The starting design was an antibody Fv against a winged helix-turn-helix domain-containing protein from Zetaproteobacteria. Its heavy-chain CDR-H3 lay along a target strand, while CDR-H2 and the light chain covered nearby helices and a loop. All structures and binding effects were computed rather than measured, and may be mistaken.

Target sequence: MSASTSQQRNEIIRMIRSKGRMSTLDARNNGIMHPAMRVKELRNQGHKIVTNWINQTDHAGIGHRIAVYTIDGGSHA

Starting design: VH: DVQLVESGGGLVQPGGSRKLSCSASGFTFSSYEMHWVRQAPEKGLEWVAYINPRGNVKYYADTVKGRFTISRDDPKNTLFLQMTSLRSEDTAMYYCVRQDPYDDGTAMDFWGQGTTLTVSS VL: DIVMTQATSSVPVTPGESVSISCRSSKSSPLDDLSDFLYWFLQRPGQSPQLLIYRASNRASGVPDRFSGSGSGTAFTLTISRLEAEDVGVYYCMQDLYEPFTFGAGTKLELK

Co-folded model of the target and the binder:
């Protein structure tokens, strides 16, 4: 079974503080399957998380949409 | 073209072991999440196992936990399912399934043709 | 575990008609609509399952627009308008919100 939702929320905060941001792919690579849901919970807890979107083309030429999360004014987006 | 080809099934006695393989081509295997999903004869679908792209996060259905191990060999574009302590209820068609991890993705968007495991005396 | 219930196991159909298949989850997060985590698959006779609908309402690549998904919360519907003979098979809903990921038992569409 995956880590608890509380553990996942803590890991999201740690990743954003450590690297300045966290993408959906970063989260899933660390076992957080639904980062958007965890971020919604963190916002409800008072964390000021900003969502930005990027587009990325894979090797097959197919475009993908990825959420990128930052804290405290997201000026890094 | 995307292709997933499972192999390694066949007849196995209860308590036995078997390793299933899935050969992937037509996409960047190392960037995708993968699953095993099984279907017993004339039954519905049952998720079995998940592995992330790095291979360090693995999840299992309770029915197989402790007996099955999912793994991947990215240089060889191959997904594995190591099965031990096999039971008759493990008899099923086993599908290799690609998971699209992107926010606009199409989760479980490609399935192989399956390989049949029969656990019988 | 989340139980995905497809109340109807089999539906006899005639080409050209419209048909709806229902799926209900045993629970959802009080903070979230399950629609972001709800999927539909079709398994035609003798074939592997194929993805039809992802995140409740989005058609997968190559899926005709006669297939549409709807619903929110714990109740979801797949609708097939102007059904064609090749649409027969077993339709499964699935959720990936909580592990273990779970499928409904399937709803078989078969020609009358």
């Amino acid at each position: 079974m995956s880590a608890s939702t509380s553990q996942q929320r803590n890991e999201i905060i740690r990743m954003i503080r450590s690297k300045g941001r966290m993408s959906t792919l970063d989260a899933r690579n660390n076992g957080i399957m639904h980062p958007a849901m965890r971020v919604k919970e963190l916002r409800n807890q008072g964390h000021k998380i900003v969502t930005n979107w990027i587009n990325q083309t894979d090797h097959a030429g197919i475009g993908h949409r990825i959420a990128v999360y930052t804290i405290d004014g997201g000026s890094h987006a | 073209d995307v292709q997933l080809v499972e192999s390694g099934g066949g007849l196995v006695q209860p308590g036995g072991s078997r390793k299933l393989s899935c050969s992937a081509s037509g996409f960047t295997f190392s960037s995708y999440e993968m699953h095993w999903v099984r279907q017993a004869p004339e039954k519905g679908l049952e998720w079995v196992a998940y592995i992330n792209p790095r291979g360090n996060v693995k999840y299992y259905a309770d029915t197989v936990k402790g007996r099955f191990t999912i793994s991947r060999d990215d240089p060889k574009n191959t997904l594995f399912l190591q099965m031990t302590s096999l039971r008759s209820e493990d008899t099923a068609m086993y599908y290799c399934v690609r998971q699209d991890p992107y926010d606009d993705g199409t989760a479980m968007d490609f399935w192989g043709q399956g390989t049949t495991l029969t656990v019988s005396s | 575990d989340i139980v995905m219930t497809q109340a109807t196991s089999s539906v006899p159909v005639t080409p050209g008609e419209s048909v709806s298949i229902s799926c209900r989850s045993s629970k959802s997060s009080p903070l979230d609509d399950l629609s972001d985590f709800l999927y539909w698959f079709l398994q035609r006779p003798g074939q592997s399952p194929q993805l039809l609908i992802y995140r409740a309402s989005n058609r997968a690549s190559g899926v005709p627009d006669r297939f549409s998904g709807s619903g929110s919360g714990t109740a979801f519907t797949l609708t097939i308008s102007r059904l064609e003979a090749e649409d027969v098979g077993v339709y499964y809903c699935m959720q990936d919100l909580y592990e273990p990921f779970t499928f409904g038992a399937g709803t078989k569409l078969e020609l009358k």

Numbering ran sequentially along each chain, not by an antibody scheme. Heavy-chain Asp103 hydrogen-bonded to target Thr24 and the backbone of Arg65 and Ala67, and heavy-chain Glu33 formed a salt bridge with target Arg28. CDR-H2 covered target Asn29 to Gly31 and Met33, and the light chain met target His34 and Met37.

In the first trial, heavy-chain Y50F and P101Q strengthened predicted binding. Position 50, in CDR-H2, kept its contact with target Met33, a nonpolar partner with little need for a hydroxyl. In CDR-H3, proline had touched only target Leu25, whereas glutamine also reached Arg28 and hydrogen-bonded to Asn29. That longer, polar reach plausibly helped, although neither replacement was tested alone and heavy-chain Thr28 and Tyr102 lost touch with target His59 and Leu25, respectively. This variant became the incumbent, the best design so far.

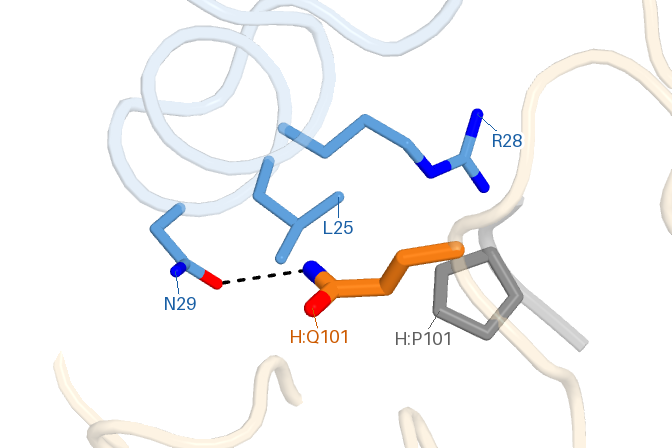
Heavy-chain P101Q is shown with target Leu25, Arg28 and Asn29, with the old side chain gray, the new one orange and target residues blue. Here and below, any dashes link polar atoms that lie close in one sampled model; some don't hold up in repeat predictions, and the text doesn't count them.

With heavy-chain F50Q and light-chain F37M, the binder was predicted to bind far less strongly. Phe50 had rested against target Met33, and Phe37, in CDR-L1, against His34 and Met37. The variant could not be placed reliably, so its contacts were unknown, but a polar amide may have suited the methionine poorly.

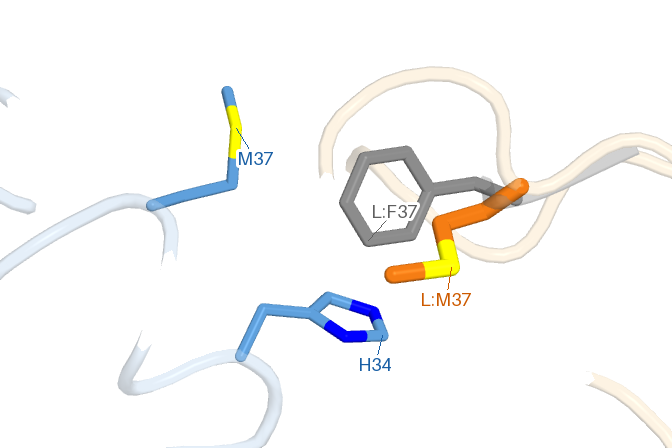
Light-chain F37M is overlaid on the earlier pose beside target His34 and Met37.

The interaction modelled for heavy-chain Y102D and D103Y lost much of the incumbent's strength. No dependable pose emerged. The exchange removed both the ring lying against target His64 and Ile66 and the compact carboxylate beside Thr24, where tyrosine may have been too bulky.

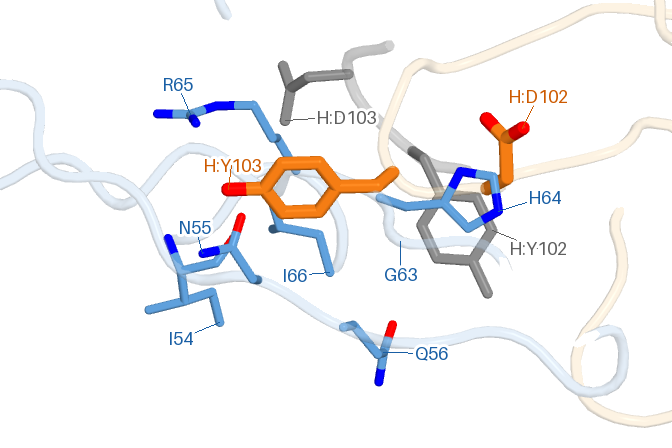
Heavy-chain Y102D and D103Y are overlaid on the earlier pose near target His64, Arg65 and Ile66.

Heavy-chain V57L and Q101Y greatly weakened predicted binding. Val57, in CDR-H2, had sat against target Asn30 and Gly31, and Gln101 had hydrogen-bonded to Asn29. Both replacements added bulk that may not have fitted, though the pose was too uncertain to tell.

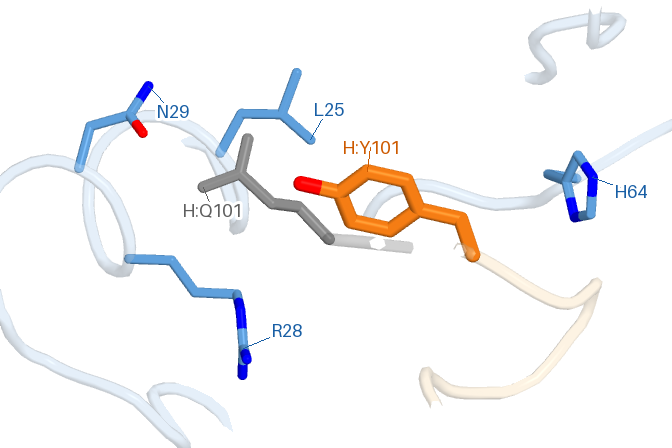
Heavy-chain Q101Y is overlaid on the earlier pose with target Leu25, Arg28 and Asn29.

The variant carrying heavy-chain R54Y and Y102G with light-chain F37L was expected to bind far worse. The original residues had touched target Asn29, His64 and Ile66, and His34 and Met37, respectively. No credible placement was found. Glycine stripped away the ring at 102 and could have loosened CDR-H3, but its share of the loss was unresolved.

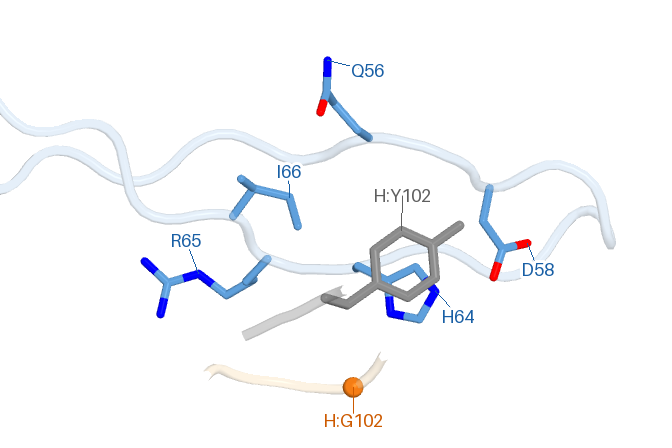
Heavy-chain Y102G is shown near target His64, Arg65 and Ile66.

Given heavy-chain Y102R and light-chain F37V, the binder was predicted to bind less strongly. Valine still met target His34 and Met37, but arginine kept no lasting contact in place of the tyrosine's. The pose shifted, adding hydrogen bonds to target Asp58 and His34 while breaking those from heavy-chain Gln101 to Asn29 and Asp103 to Thr24. The ring at 102 may therefore have helped to seat the loop.

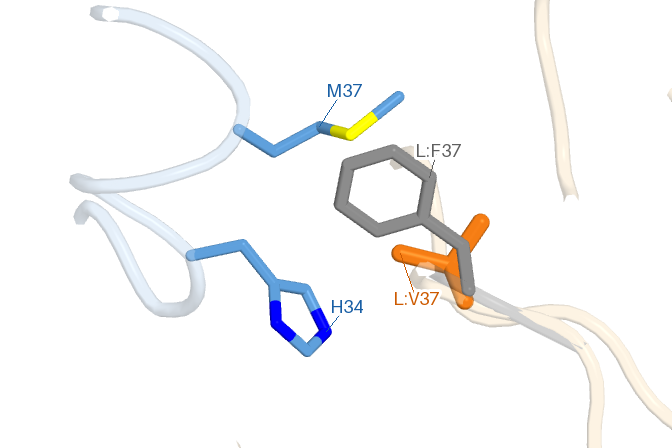
Light-chain F37V is shown with target His34 and Met37, the old binder overlaid on the new pose.

With heavy-chain N52T and D104N, the computed interaction fell far below the incumbent's strength. Asn52, in CDR-H2, had hydrogen-bonded to the backbone of target Asn29, and Asp104 to that of Arg65. The pose became uncertain. Threonine may have lacked the reach, and asparagine gave up a negative charge beside the target arginine.

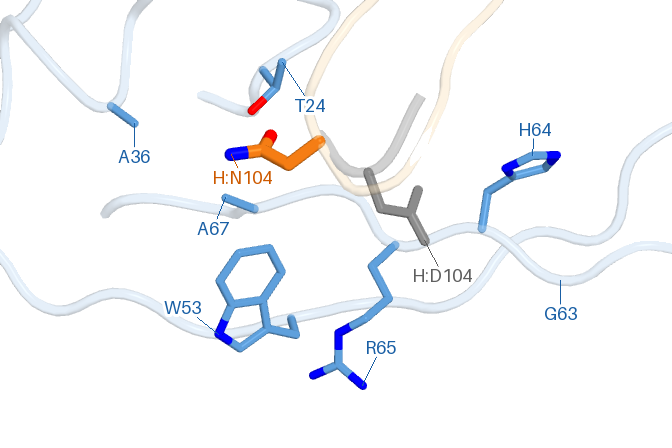
Heavy-chain D104N is overlaid on the earlier pose near target His64 and Arg65.

Heavy-chain Y102N and D103Q weakened modelled binding. Asn102 hydrogen-bonded to target His64 but no longer touched Ile66. Gln103 still met Thr24 and Ile66, yet made none of the aspartate's hydrogen bonds. In the shifted pose, heavy-chain Arg54 gained a hydrogen bond to target Asn30, but the new contacts apparently did not offset the lost pairing with the strand.

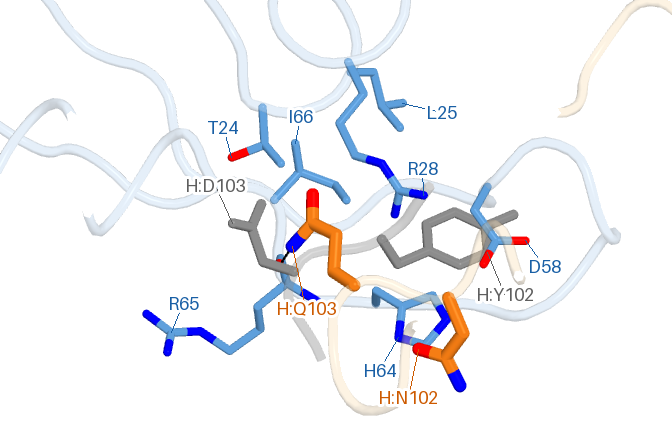
Heavy-chain Y102N and D103Q are shown with target Thr24, His64, Arg65 and Ile66.

The heavy-chain D103G and D104P variant was predicted to bind much worse. It had no trustworthy pose. Both aspartates had hydrogen-bonded to the target strand at Arg65. Glycine offers no side chain and proline no backbone NH, so the pair probably disturbed both the loop's shape and its bonding.

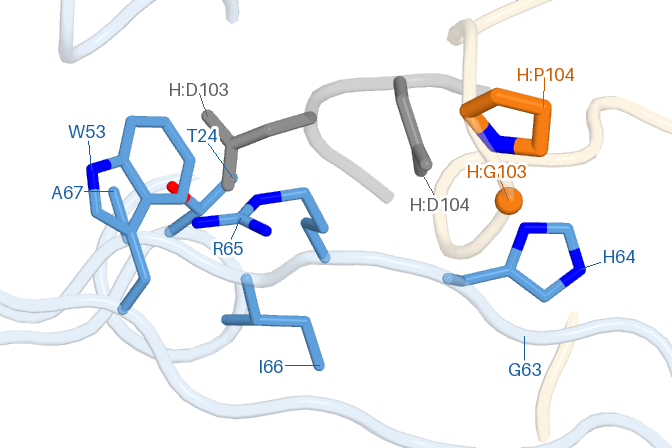
Heavy-chain D103G and D104P are overlaid on the earlier pose near target Thr24, Arg65 and Ala67.

Edited by heavy-chain D104Y and G105S and light-chain E99T, the binder was expected to bind far less strongly. Gly105 had made no consistent contact, while Glu99, in CDR-L3, had hydrogen-bonded to target Ser2. The variant's placement was unresolved, but losing the small, acidic residue beside target Arg65 was again a possible cause.

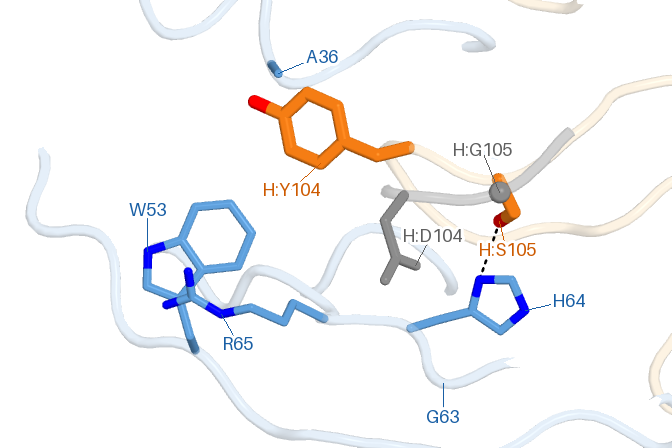
Heavy-chain D104Y and G105S are shown near target Trp53, His64 and Arg65.

The interaction predicted for heavy-chain E33D and D103S was much weaker than the incumbent's. Neither new residue could be positioned with confidence. Shortening Glu33, in CDR-H1, may have strained its salt bridge to target Arg28, and serine lacked the charge and reach of Asp103 near Thr24 and Ala67.

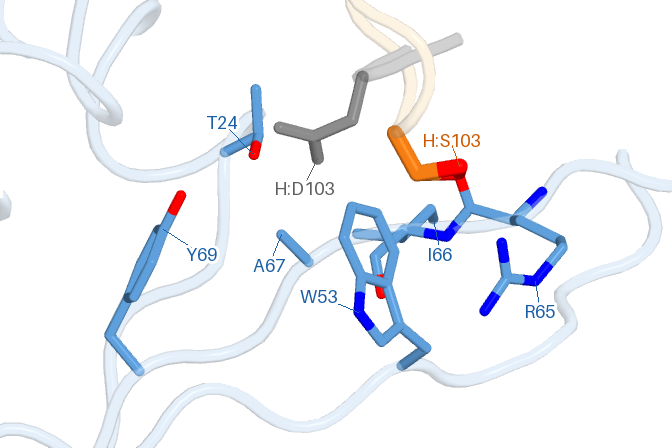
Heavy-chain D103S is shown with target Thr24, Arg65, Ile66 and Ala67.

Heavy-chain V57Q and Q99W sharply weakened computed binding. Gln99, in CDR-H3, had only grazed target Arg28. No reliable pose was available to explain the result, although tryptophan could have crowded that site and glutamine lengthened the side chain facing target Asn30 and Gly31.

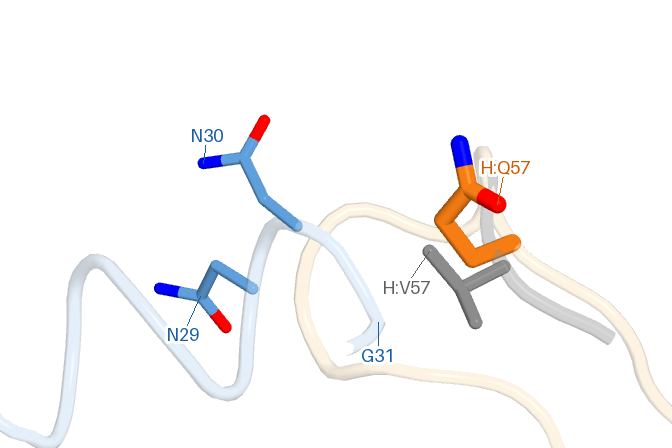
Heavy-chain V57Q is overlaid on the earlier pose beside target Asn29, Asn30 and Gly31.

The variant with heavy-chain R54I and V57F and light-chain E99H was predicted to bind worse. Ile54 retained contact with target Asn29, but Phe57 met only Gly31, losing Asn30. His99 gave up the hydrogen bond to target Ser2 and just brushed Met33. Heavy-chain Tyr59 also lost its hold on Gly31 and Met33, suggesting that the larger ring at 57 had unsettled CDR-H2.

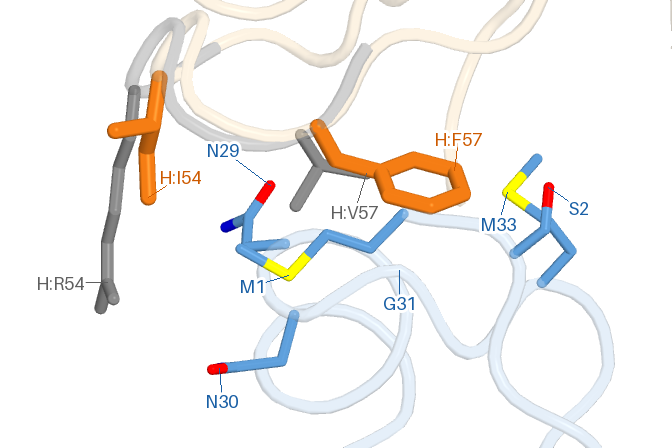
Heavy-chain R54I and V57F are shown with target Asn29, Asn30, Gly31 and Met33.

With heavy-chain Y59F and light-chain Y98E and F101L, the binder was expected to bind more strongly. Phe59, in CDR-H2, kept target Met33 but lost contact with Met1 and Ser2 and the hydrogen bond to the Gly31 backbone. In CDR-L3, position 98 remained free of lasting contacts and position 101 lost a marginal one with Met33. Light-chain Leu97 gained a backbone hydrogen bond to target His34, perhaps as the loop resettled, but the contacts did not clearly explain the gain. This variant became the incumbent.

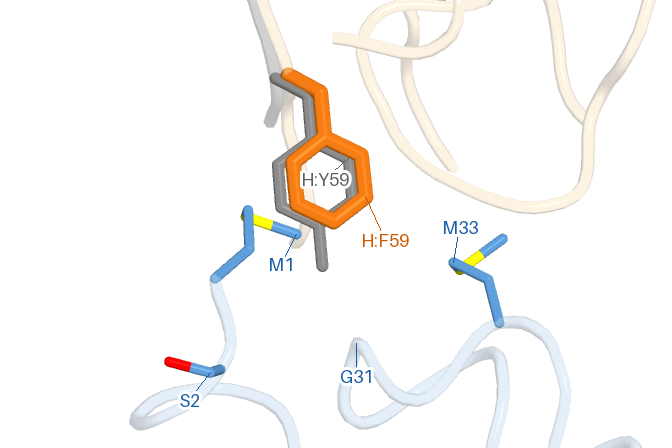
Heavy-chain Y59F is shown with target Met1, Ser2, Gly31 and Met33.

The interaction modelled for light-chain F37L and E99Y gained strength over the incumbent. Leucine preserved the contacts with target His34 and Met37, so a ring appeared unnecessary there. Glu99 had by then only skimmed target Met33, whereas tyrosine lay against it, and a broad aromatic face plausibly suited methionine better than a carboxylate. Both replacements were carried forward. Their success also suggested that F37L had not by itself caused the earlier loss alongside R54Y and Y102G.

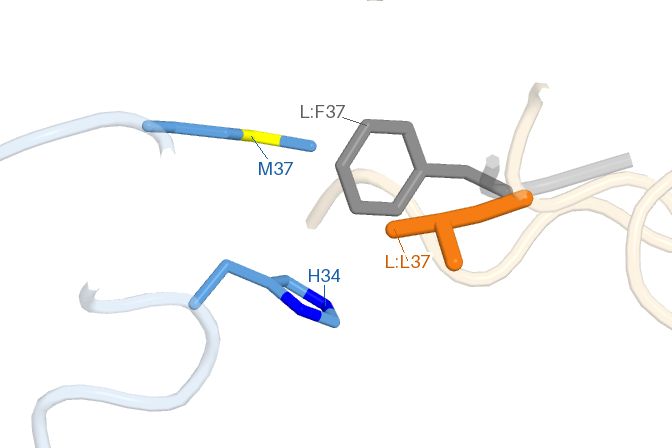
Light-chain F37L is shown with target His34 and Met37.

Heavy-chain N52D and Y102Q greatly weakened predicted binding. The pose was again indeterminate. Unlike Asn52, aspartate could not donate a side-chain hydrogen bond to target Asn29, and glutamine lacked the flat surface that Tyr102 had presented to His64 and Ile66.

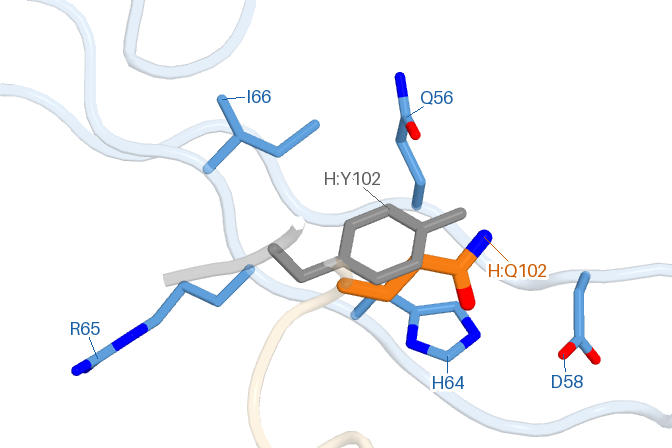
Heavy-chain Y102Q is overlaid on the earlier pose near target His64, Arg65 and Ile66.

The best design therefore combined heavy-chain Y50F, Y59F and P101Q with light-chain F37L, Y98E, E99Y and F101L. It was predicted to bind far better than the starting design, with moderate confidence in the modelled interface.

Final design: VH: DVQLVESGGGLVQPGGSRKLSCSASGFTFSSYEMHWVRQAPEKGLEWVAFINPRGNVKFYADTVKGRFTISRDDPKNTLFLQMTSLRSEDTAMYYCVRQDQYDDGTAMDFWGQGTTLTVSS VL: DIVMTQATSSVPVTPGESVSISCRSSKSSPLDDLSDLLYWFLQRPGQSPQLLIYRASNRASGVPDRFSGSGSGTAFTLTISRLEAEDVGVYYCMQDLEYPLTFGAGTKLELK

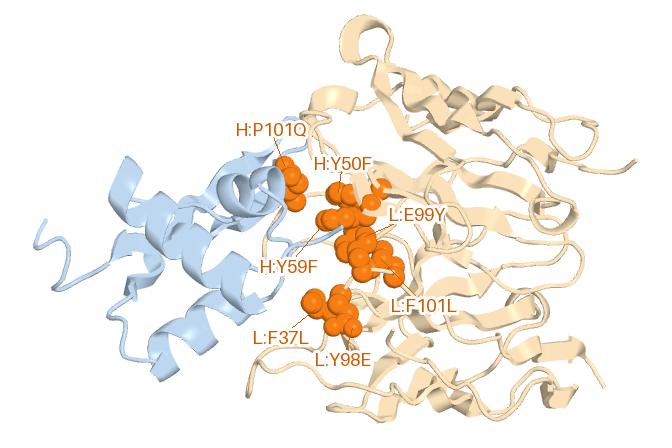
The whole final complex is shown with the target pale blue, the binder pale orange and side chains that differ from the start as orange spheres.

Overall, the predictions favored a CDR-H3 that kept heavy-chain Tyr102 against target His64 and Ile66, with short, acidic Asp103 and Asp104 bonded to Thr24 and the strand at Arg65 and Ala67. Every variant altering these positions fared worse, although none changed a single residue alone. Around target Arg28 and Asn29, they favored heavy-chain Glu33 for the salt bridge and neutral amides at 52 and 101 for hydrogen bonds. Target Met33 was best served by aromatic rings from heavy-chain Phe50 and Phe59 and light-chain Tyr99. Target Met37 suited aliphatic partners, including light-chain Leu37 and Leu97, with the backbone of light-chain Asp96 bonded to nearby His34. The predictions argued against side chains larger than valine at heavy-chain 57, a polar residue at heavy-chain 50, and any loss of the ring or the carboxylates at heavy-chain 102 to 104.